The target is a bacterial BadM/Rrf2 family transcriptional regulator.

Target sequence: MQLTRHTDYALRVLLFVAVQPEGGRTTVSEISERFEVPRNHMVKIVHRLGRLGYLTNRRGKGGGIWLAVAPEEINLGEVVRNMEPTLDVIDCTRPWCPVAPACRLKPLLDEARDAFLAVLDRYTLADIVRNEARLRTLLQIEPHPPDAG

Starting binder sequence: GSLARLVRRFLEVMRELQRKEGFSERFDRFYEAILRLFRRFEESGGEDDELADEIFDVMKEFLDEFADNEDDEIDELIVLYYMMIEEFNERLR

Co-folded model of the target and the binder:
């Protein structure tokens, strides 16, 4: 079982933005370059995260991509639920499964999925960026000079 | 300038989507609003930052409504929007 590419990249974007000085001021171009993700794909991820209220794209002086809320307010289980098109482990309707009404496997798979999300529900973005200094080094993030450009 | 060129491309892609999908009343209102603001922006010599901000506001509202469509044109419009914002921010640094 694997998270979709959309969800994987969404988590990477949130991590990257969170470890920026003061939790923001990056660009889609920079994020795309750092993670080696096609720009068109990254734009859609960033746009979706903006619509969900996790990111904002500020315009003007000091503009760029910023966290819209504190990292402590970003629940990892919630991000997965918002980004995944389905949380179903299997699809019993395509093709239709004749044993679906009496299936003992589907409930077990649902339980496994719930356990996966229950772990993520205990953590926030803040928890995974506690080592921000090391993450900045690995991601080649420089401190922003204030208003110096 | 280069920002005006990107706005013009955005309008062109919107026109391509209109031809392909047909017209909806809400789509047409977004197109006309952006076009009207763009004409004023060009008349200002492409340097009026308040008009640029108004254009971006309308584009964002349009994309928020239409972003879940699976059309290649919608994807291109989203890319153009983010390119325009990055370019706008850089010229103000």
């Amino acid at each position: 079982m694997q998270l979709t590419r959309h969800t994987d990249y969404a988590l990477r974007v949130l991590l990257f933005v969170a470890v920026q000085p003061e939790g923001g001021r990056t660009t889609v171009s920079e994020i795309s370059e750092r993670f080696e993700v096609p720009r068109n794909h990254m734009v859609k991820i960033v746009h979706r995260l903006g619509r969900l209220g996790y990111l904002t794209n500020r315009r003007g002086k000091g503009g760029g991509i910023w966290l819209a809320v504190a990292p402590e307010e970003i629940n990892l289980g919630e991000v997965v639920r918002n980004m995944e098109p389905t949380l179903d482990v299997i699809d019993c309707t395509r093709p239709w499964c004749p044993v679906a009404p009496a299936c003992r496997l589907k409930p077990l798979l649902d339980e496994a999925r719930d356990a996966f999300l229950a772990v993520l529900d205990r953590y926030t973005l803040a928890d995974i960026v506690r080592n921000e200094a090391r993450l900045r080094t690995l991601l080649q993030i420089e401190p922003h000079p204030p208003d110096a450009g | 300038g280069s920002l005006a060129r990107l706005v013009r491309r955005f309008l062109e892609v919107m026109r391509e989507l209109q031809r392909k999908e047909g017209f909806s009343e809400r789509f047409d209102r977004f197109y006309e609003a952006i076009l009207r603001l763009f004409r004023r922006f060009e008349e200002s010599g492409g340097e009026d930052d308040e008009l640029a901000d108004e254009i971006f506001d309308v584009m964002k509202e349009f994309l928020d409504e239409f972003a879940d469509n699976e059309d290649d044109e919608i994807d291109e419009l989203i890319v153009l929007y983010y390119m325009m914002i990055e370019e706008f921010n850089e010229r103000l640094r």

All the structures and effects here come from computation, so they are plausible predictions that no experiment has checked.

## L6M and F56L

We begin with L6M in the binder's first helix and F56L in its third. Leu6 has no lasting contact with the target, while Phe56 rests against the target's Arg59.

With these mutations, the binder is predicted to bind more readily, and the mutant becomes the parent. Met6 stays out of contact, and Leu56 still meets Arg59, so an aromatic ring seems unnecessary there. In helix 4, the binder's Met83 picks up the target's Val28 and Arg39, while Ile78 lets go of Val43 and Tyr82 of Val28. That resettling may help, but we cannot credit either mutation alone.

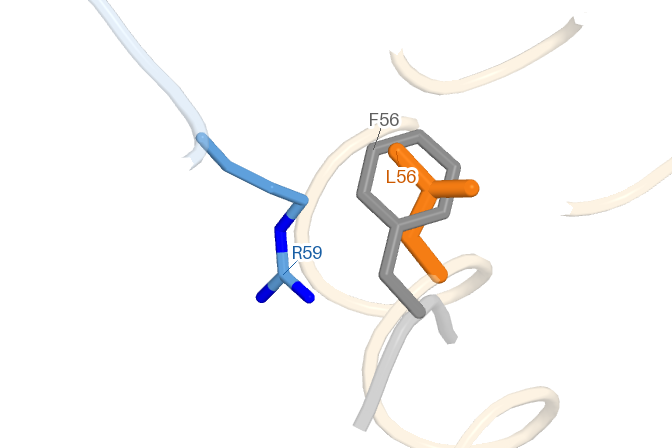
F56L beside the target's Arg59, with the old side chain gray, the new one orange and target residues blue. Only one of the repeated predictions is pictured each time, with dashes for its possible hydrogen bonds; the discussion ignores those that don't recur across predictions.

## I78M, Y82F and L92Q

Next come I78M, Y82F and L92Q, all in helix 4. On the target, Ile78 touches His47, Tyr82 lies against Val43, His47 and Asn57 and hydrogen-bonds to His47, and Leu92 touches Gly60.

The outcome is a predicted gain in binding, so all three carry forward. Met78 reaches across the target's Val43, Lys44 and His47, Phe82 settles among Val28, Val43, Val46 and His47, and Gln92 keeps Gly60. The tyrosine's hydrogen bond is gone, but the binder's Asp64 now bonds to His47 and also engages Arg51. Fuller nonpolar packing against this valine-rich patch probably contributes.

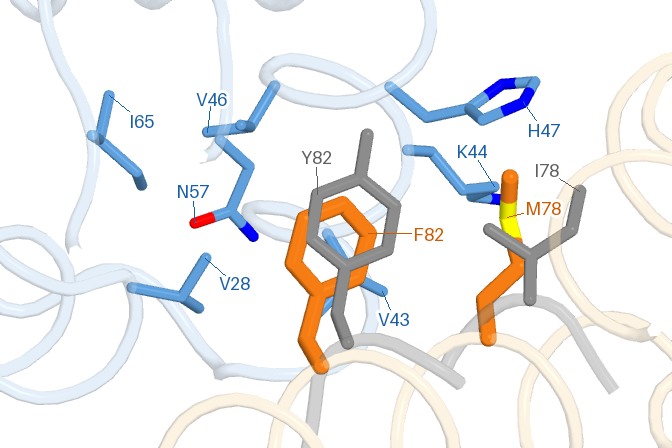
Y82F and I78M with the target's Val28, Val43, Lys44, Val46 and His47.

## I85S and Q92Y

Further along helix 4, we have I85S and Q92Y. Ile85 leans on the target's Asn57 and Arg59, and Gln92 on Gly60.

What this pair does, in the model, is sharply reduce binding, so the parent stays. Ser85 keeps Arg59 but loses Asn57, Tyr92 finds no stable partner, and the binder's Met83 slips off Val28. Serine may be too small and polar to replace isoleucine, though the tyrosine could share the blame.

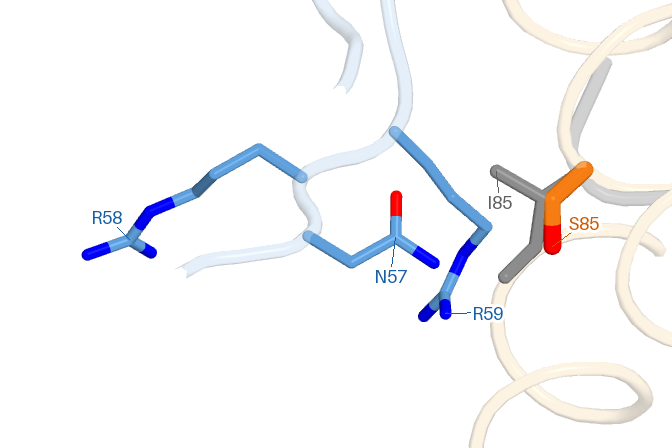
I85S near the target's Asn57, Arg58 and Arg59.

## V79L and F82L

Now take V79L and F82L. Val79 sits against the target's Arg39, Asn40 and Val43, and Phe82, a turn away, covers Val28, Val43, Val46 and His47.

Predicted affinity falls far below the parent's. Leu79 only grazes Arg39 and Val43, Leu82 loses Val46 and His47, and the binder's Met83 comes off the target. Both replacements are hydrophobic, so shape appears to matter as well as greasiness.

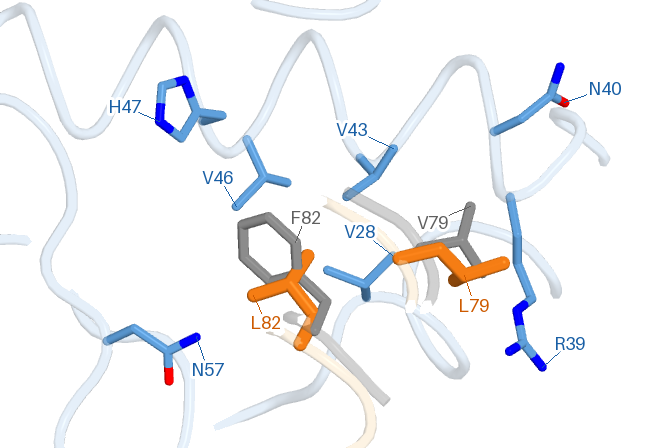
F82L and V79L with the target's Val28, Arg39, Asn40, Val43, Val46 and His47.

## D71S and Q92M

This mutant combines D71S, in a binder loop, with Q92M. Asp71 has no regular partner on the target, and Gln92 touches Gly60.

The binder is expected to bind about as before, and we keep the parent. Ser71 makes no steady contact either, and Met92 takes over at Gly60. Leucine, glutamine and methionine all reach that glycine, suggesting that position 92 is fairly permissive.

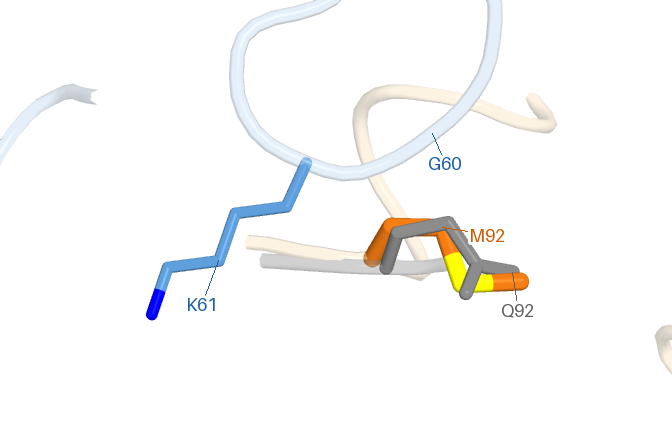
Q92M beside the target's Gly60 and Lys61.

## I85L and N89D

Here the mutations are I85L and N89D. Ile85 contacts the target's Asn57 and Arg59. Asn89, also in helix 4, hydrogen-bonds to the backbone of Arg58 and Gly60 and touches Gly63.

The outcome is no real change in predicted binding, and neither mutation is retained. Leu85 keeps isoleucine's partners. Asp89 bonds to the backbone of Gly60 and Gly64, and the binder's Arg93 adds a bond to that of Gly63. Similar side chains seem able to do similar jobs here.

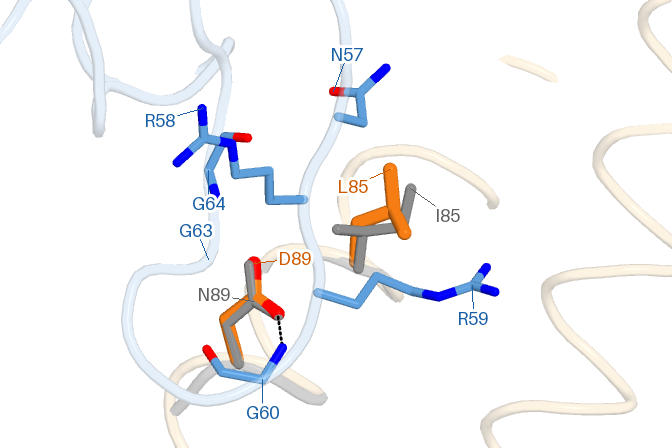
N89D and I85L along the target's Asn57 to Gly60, Gly63 and Gly64.

## F82N, M83Q and I85E

F82N, M83Q and I85E make three nonpolar positions polar. Phe82 covers the target's valine patch and His47, Met83 touches Val28 and Arg39, and Ile85 touches Asn57 and Arg59.

What these mutations do is greatly weaken modelled binding. Asn82 hydrogen-bonds to Arg39 and Glu85 to Asn57, and new salt bridges form elsewhere. But Asn82 loses Val46 and His47, and Gln83 loses Val28. Polar groups must give up water to bind, so the added bonds probably cannot repay the lost hydrophobic packing.

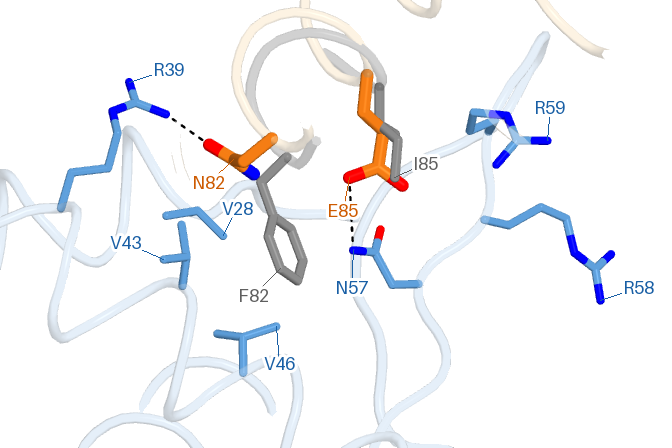
F82N and I85E with the target's Val28, Arg39, Val43, Val46, Asn57 and Arg59.

## D53E and N89T

We turn to D53E in helix 3 and N89T in helix 4. Asp53 forms a salt bridge with the target's Arg59, and Asn89 bonds to the backbone on either side of that arginine.

Computed affinity drops far below the parent's. Glu53 preserves the salt bridge, while Thr89 keeps the bond to Gly60 and loses the one to Arg58. The binder's Met83 also leaves Val28. Threonine's shorter reach makes it the likelier suspect, although neither mutation is tested alone.

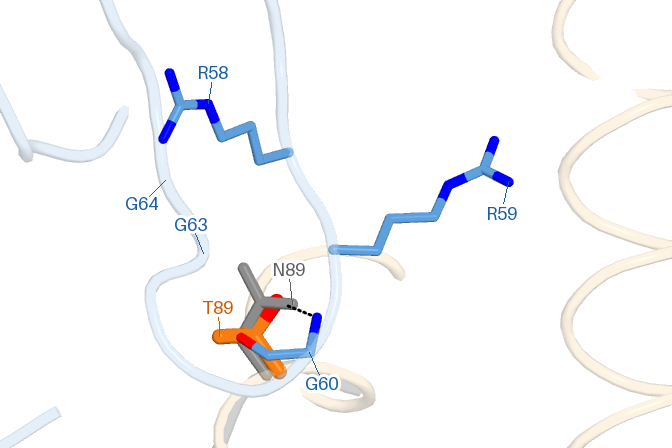
N89T near the target's Arg58, Arg59, Gly60, Gly63 and Gly64.

## L56V and F82W

L56V shrinks a residue that touches the target's Arg59. Alongside it, F82W enlarges the ring that sits among Val28, Val43, Val46 and His47.

The binder is now predicted to bind much less readily. Val56 still meets Arg59. Trp82 reaches the target's Asn57 and Ile65 but abandons His47, while the binder's Met83 loses Val28 and Asn89 its bond to Arg58. The larger ring may push helix 4 out of its best position.

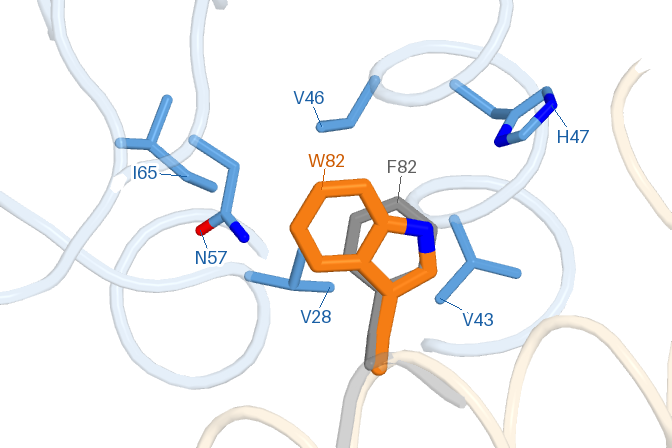
F82W among the target's Val28, Val43, Val46, His47, Asn57 and Ile65.

## L63S and E86V

Consider L63S with E86V. Leu63, in helix 3, just brushes the target's His47. Glu86, in helix 4, touches Thr27 and hydrogen-bonds to the backbone of Val28 and Ser29, as well as the Ser29 side chain.

The outcome is a large predicted loss of binding. The model cannot place this binder reliably, so we have no new contacts to read. Valine's side chain cannot make glutamate's hydrogen bonds, which is a plausible cause, though Ser63 might also unsettle helix 3.

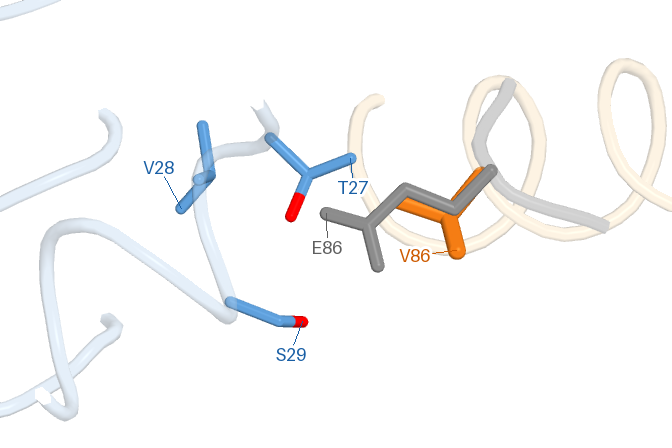
E86V, laid onto the parent's pose, beside the target's Thr27, Val28 and Ser29.

## F30Y and E43A

F30Y and E43A both fall in the binder's second helix, where neither original residue holds a contact with the target.

What they do, essentially, is leave predicted binding as it was, and the parent stands. Tyr30 and Ala43 remain off the interface, which probably explains it. The binder's Val79 loses Arg39 at no apparent cost.

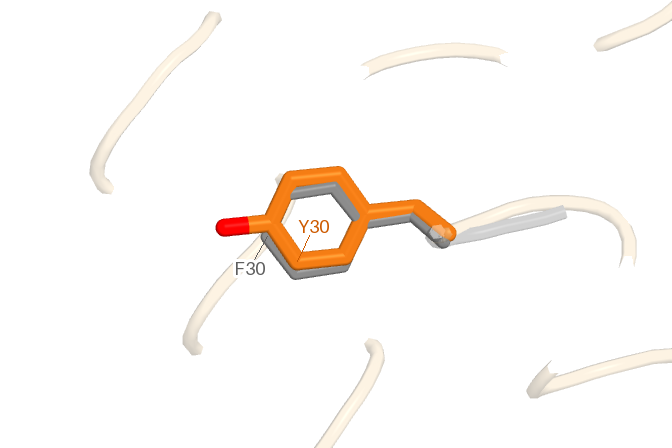
F30Y, with no target residue close enough to be drawn.

## M78Q and I85S

Back in helix 4, M78Q is paired with I85S. Met78 spans the target's Val43, Lys44 and His47, and Ile85 meets Asn57 and Arg59.

Expected affinity is far lower than the parent's, and no trustworthy pose emerges. Removing nonpolar packing at two separate points may leave the helix poorly anchored. Ser85 has appeared in a poor mutant before, so we cannot pin this on Gln78.

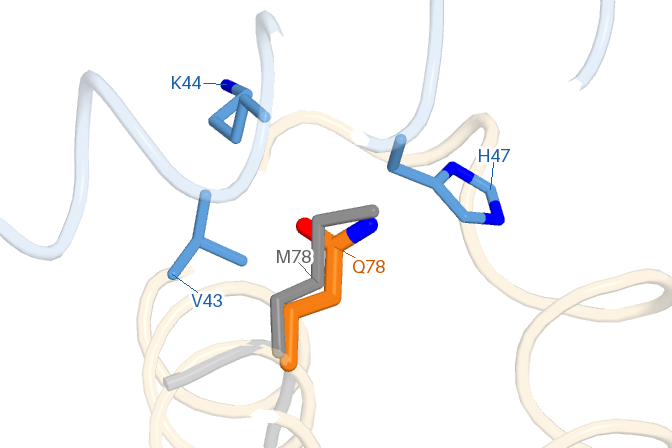
M78Q with the target's Val43, Lys44 and His47.

## M83W and F88Q

This pair is M83W and F88Q. Met83 contacts the target's Val28 and Arg39, while Phe88 lies against Arg59.

So mutated, the binder is modelled as binding far less readily. Trp83 keeps only Arg39, and Gln88 has no lasting contact. The binder's Ile85 also loses Asn57, and Asn89 its bond to Arg58. Tryptophan may fit poorly, or Arg59 may need the phenyl ring against its long side chain.

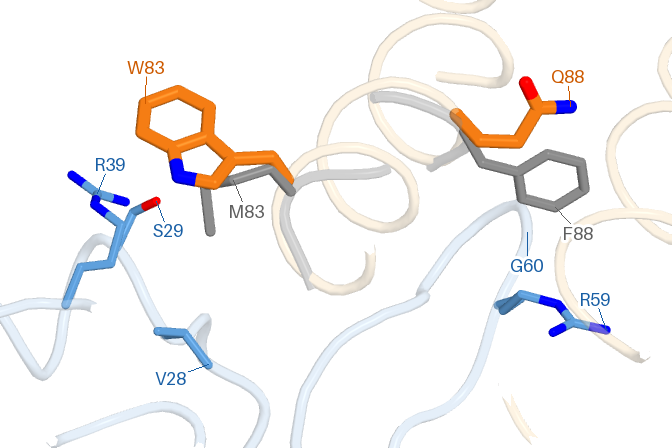
M83W and F88Q with the target's Val28, Ser29, Arg39, Arg59 and Gly60.

## L63V and D75N

Now we have L63V in helix 3 and D75N in helix 4. Leu63 makes only glancing contact with the target's His47, and Asp75 forms a salt bridge with Lys44.

The outcome is a gain in predicted binding, and this mutant becomes the parent. Val63 sits properly against His47, Asn75 hydrogen-bonds to Lys44, and the binder's Val79 loses Arg39. Closer packing may explain the gain, and a neutral partner seems sufficient for the lysine, but the two effects are not separated.

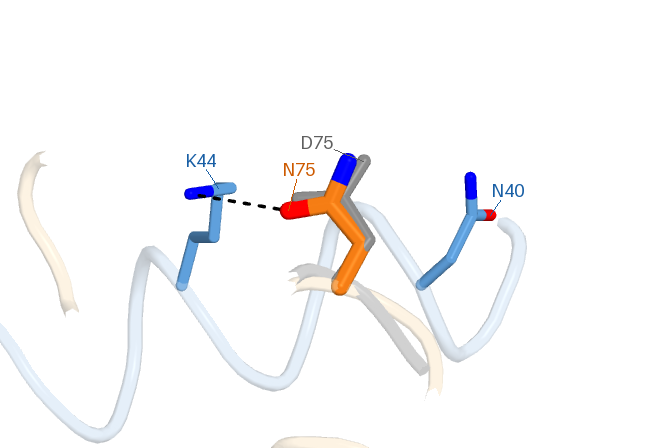
D75N near the target's Asn40 and Lys44.

## I85T and E86L

I85T and E86L alter neighbors in helix 4. Ile85 touches the target's Asn57 and Arg59, and Glu86 touches Thr27 and bonds to Val28 and Ser29.

What this does is cut predicted binding steeply. Thr85 loses Asn57, Leu86 retains only its contact with Thr27, and the binder's Met83 leaves Val28. As with valine at 86, the missing hydrogen bonds are a likely cause, perhaps compounded by weaker packing at 85.

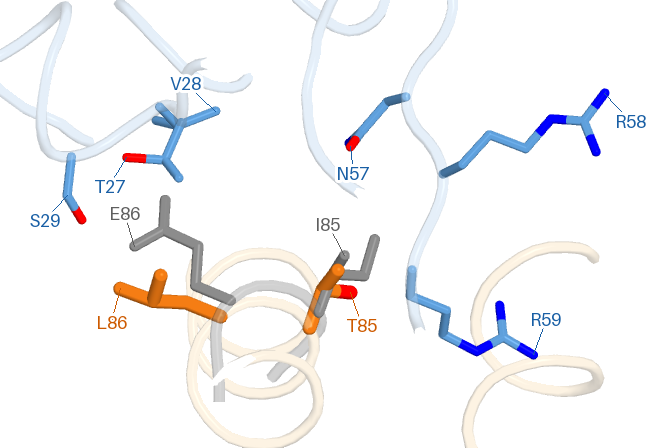
E86L and I85T with the target's Thr27 to Ser29 and Asn57 to Arg59.

## What the target wants

The best design carries L6M, F56L, L63V, D75N, I78M, Y82F and L92Q. Its predicted binding is far better than the starting design's, and its interface is modelled with confidence.

Final binder sequence: GSLARMVRRFLEVMRELQRKEGFSERFDRFYEAILRLFRRFEESGGEDDELADEILDVMKEFVDEFADNEDDEINELMVLYFMMIEEFNERQR

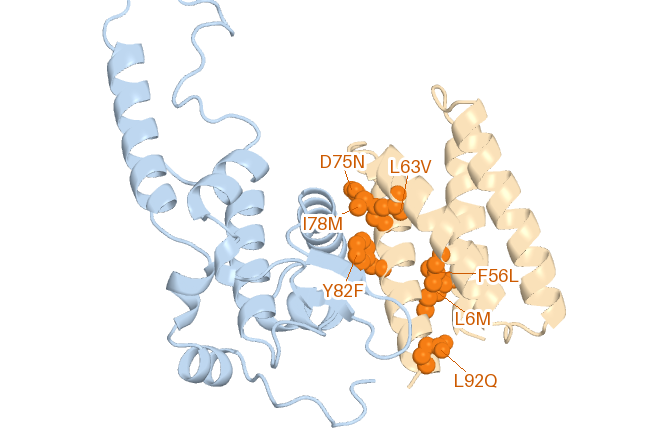
The final complex, with the target pale blue, the binder pale orange and side chains that differ from the start as orange spheres.

The predictions favor a nonpolar face on helix 4, with Met78, Val79, Phe82 and Met83 covering the target's Val28, Val43, Val46 and His47. Position 85 suits isoleucine or leucine, which join Leu56 and Phe88 against the target's Arg59, while Asp53 and Asp57 pair with its charge.

They also favor precise polar anchors: Glu86 for the target's Val28 and Ser29, and asparagine or aspartate at 89 for the backbone around Gly60. The binder's Val63 and Asp64 meet His47, and Asn75 serves Lys44. Position 92 is more forgiving.

Since the mutations always come in groups, the warnings are inferences. The predictions argue against polar replacements on the nonpolar face, leucine or tryptophan at 82, tryptophan at 83, threonine at 89, and a hydrophobic residue at 86.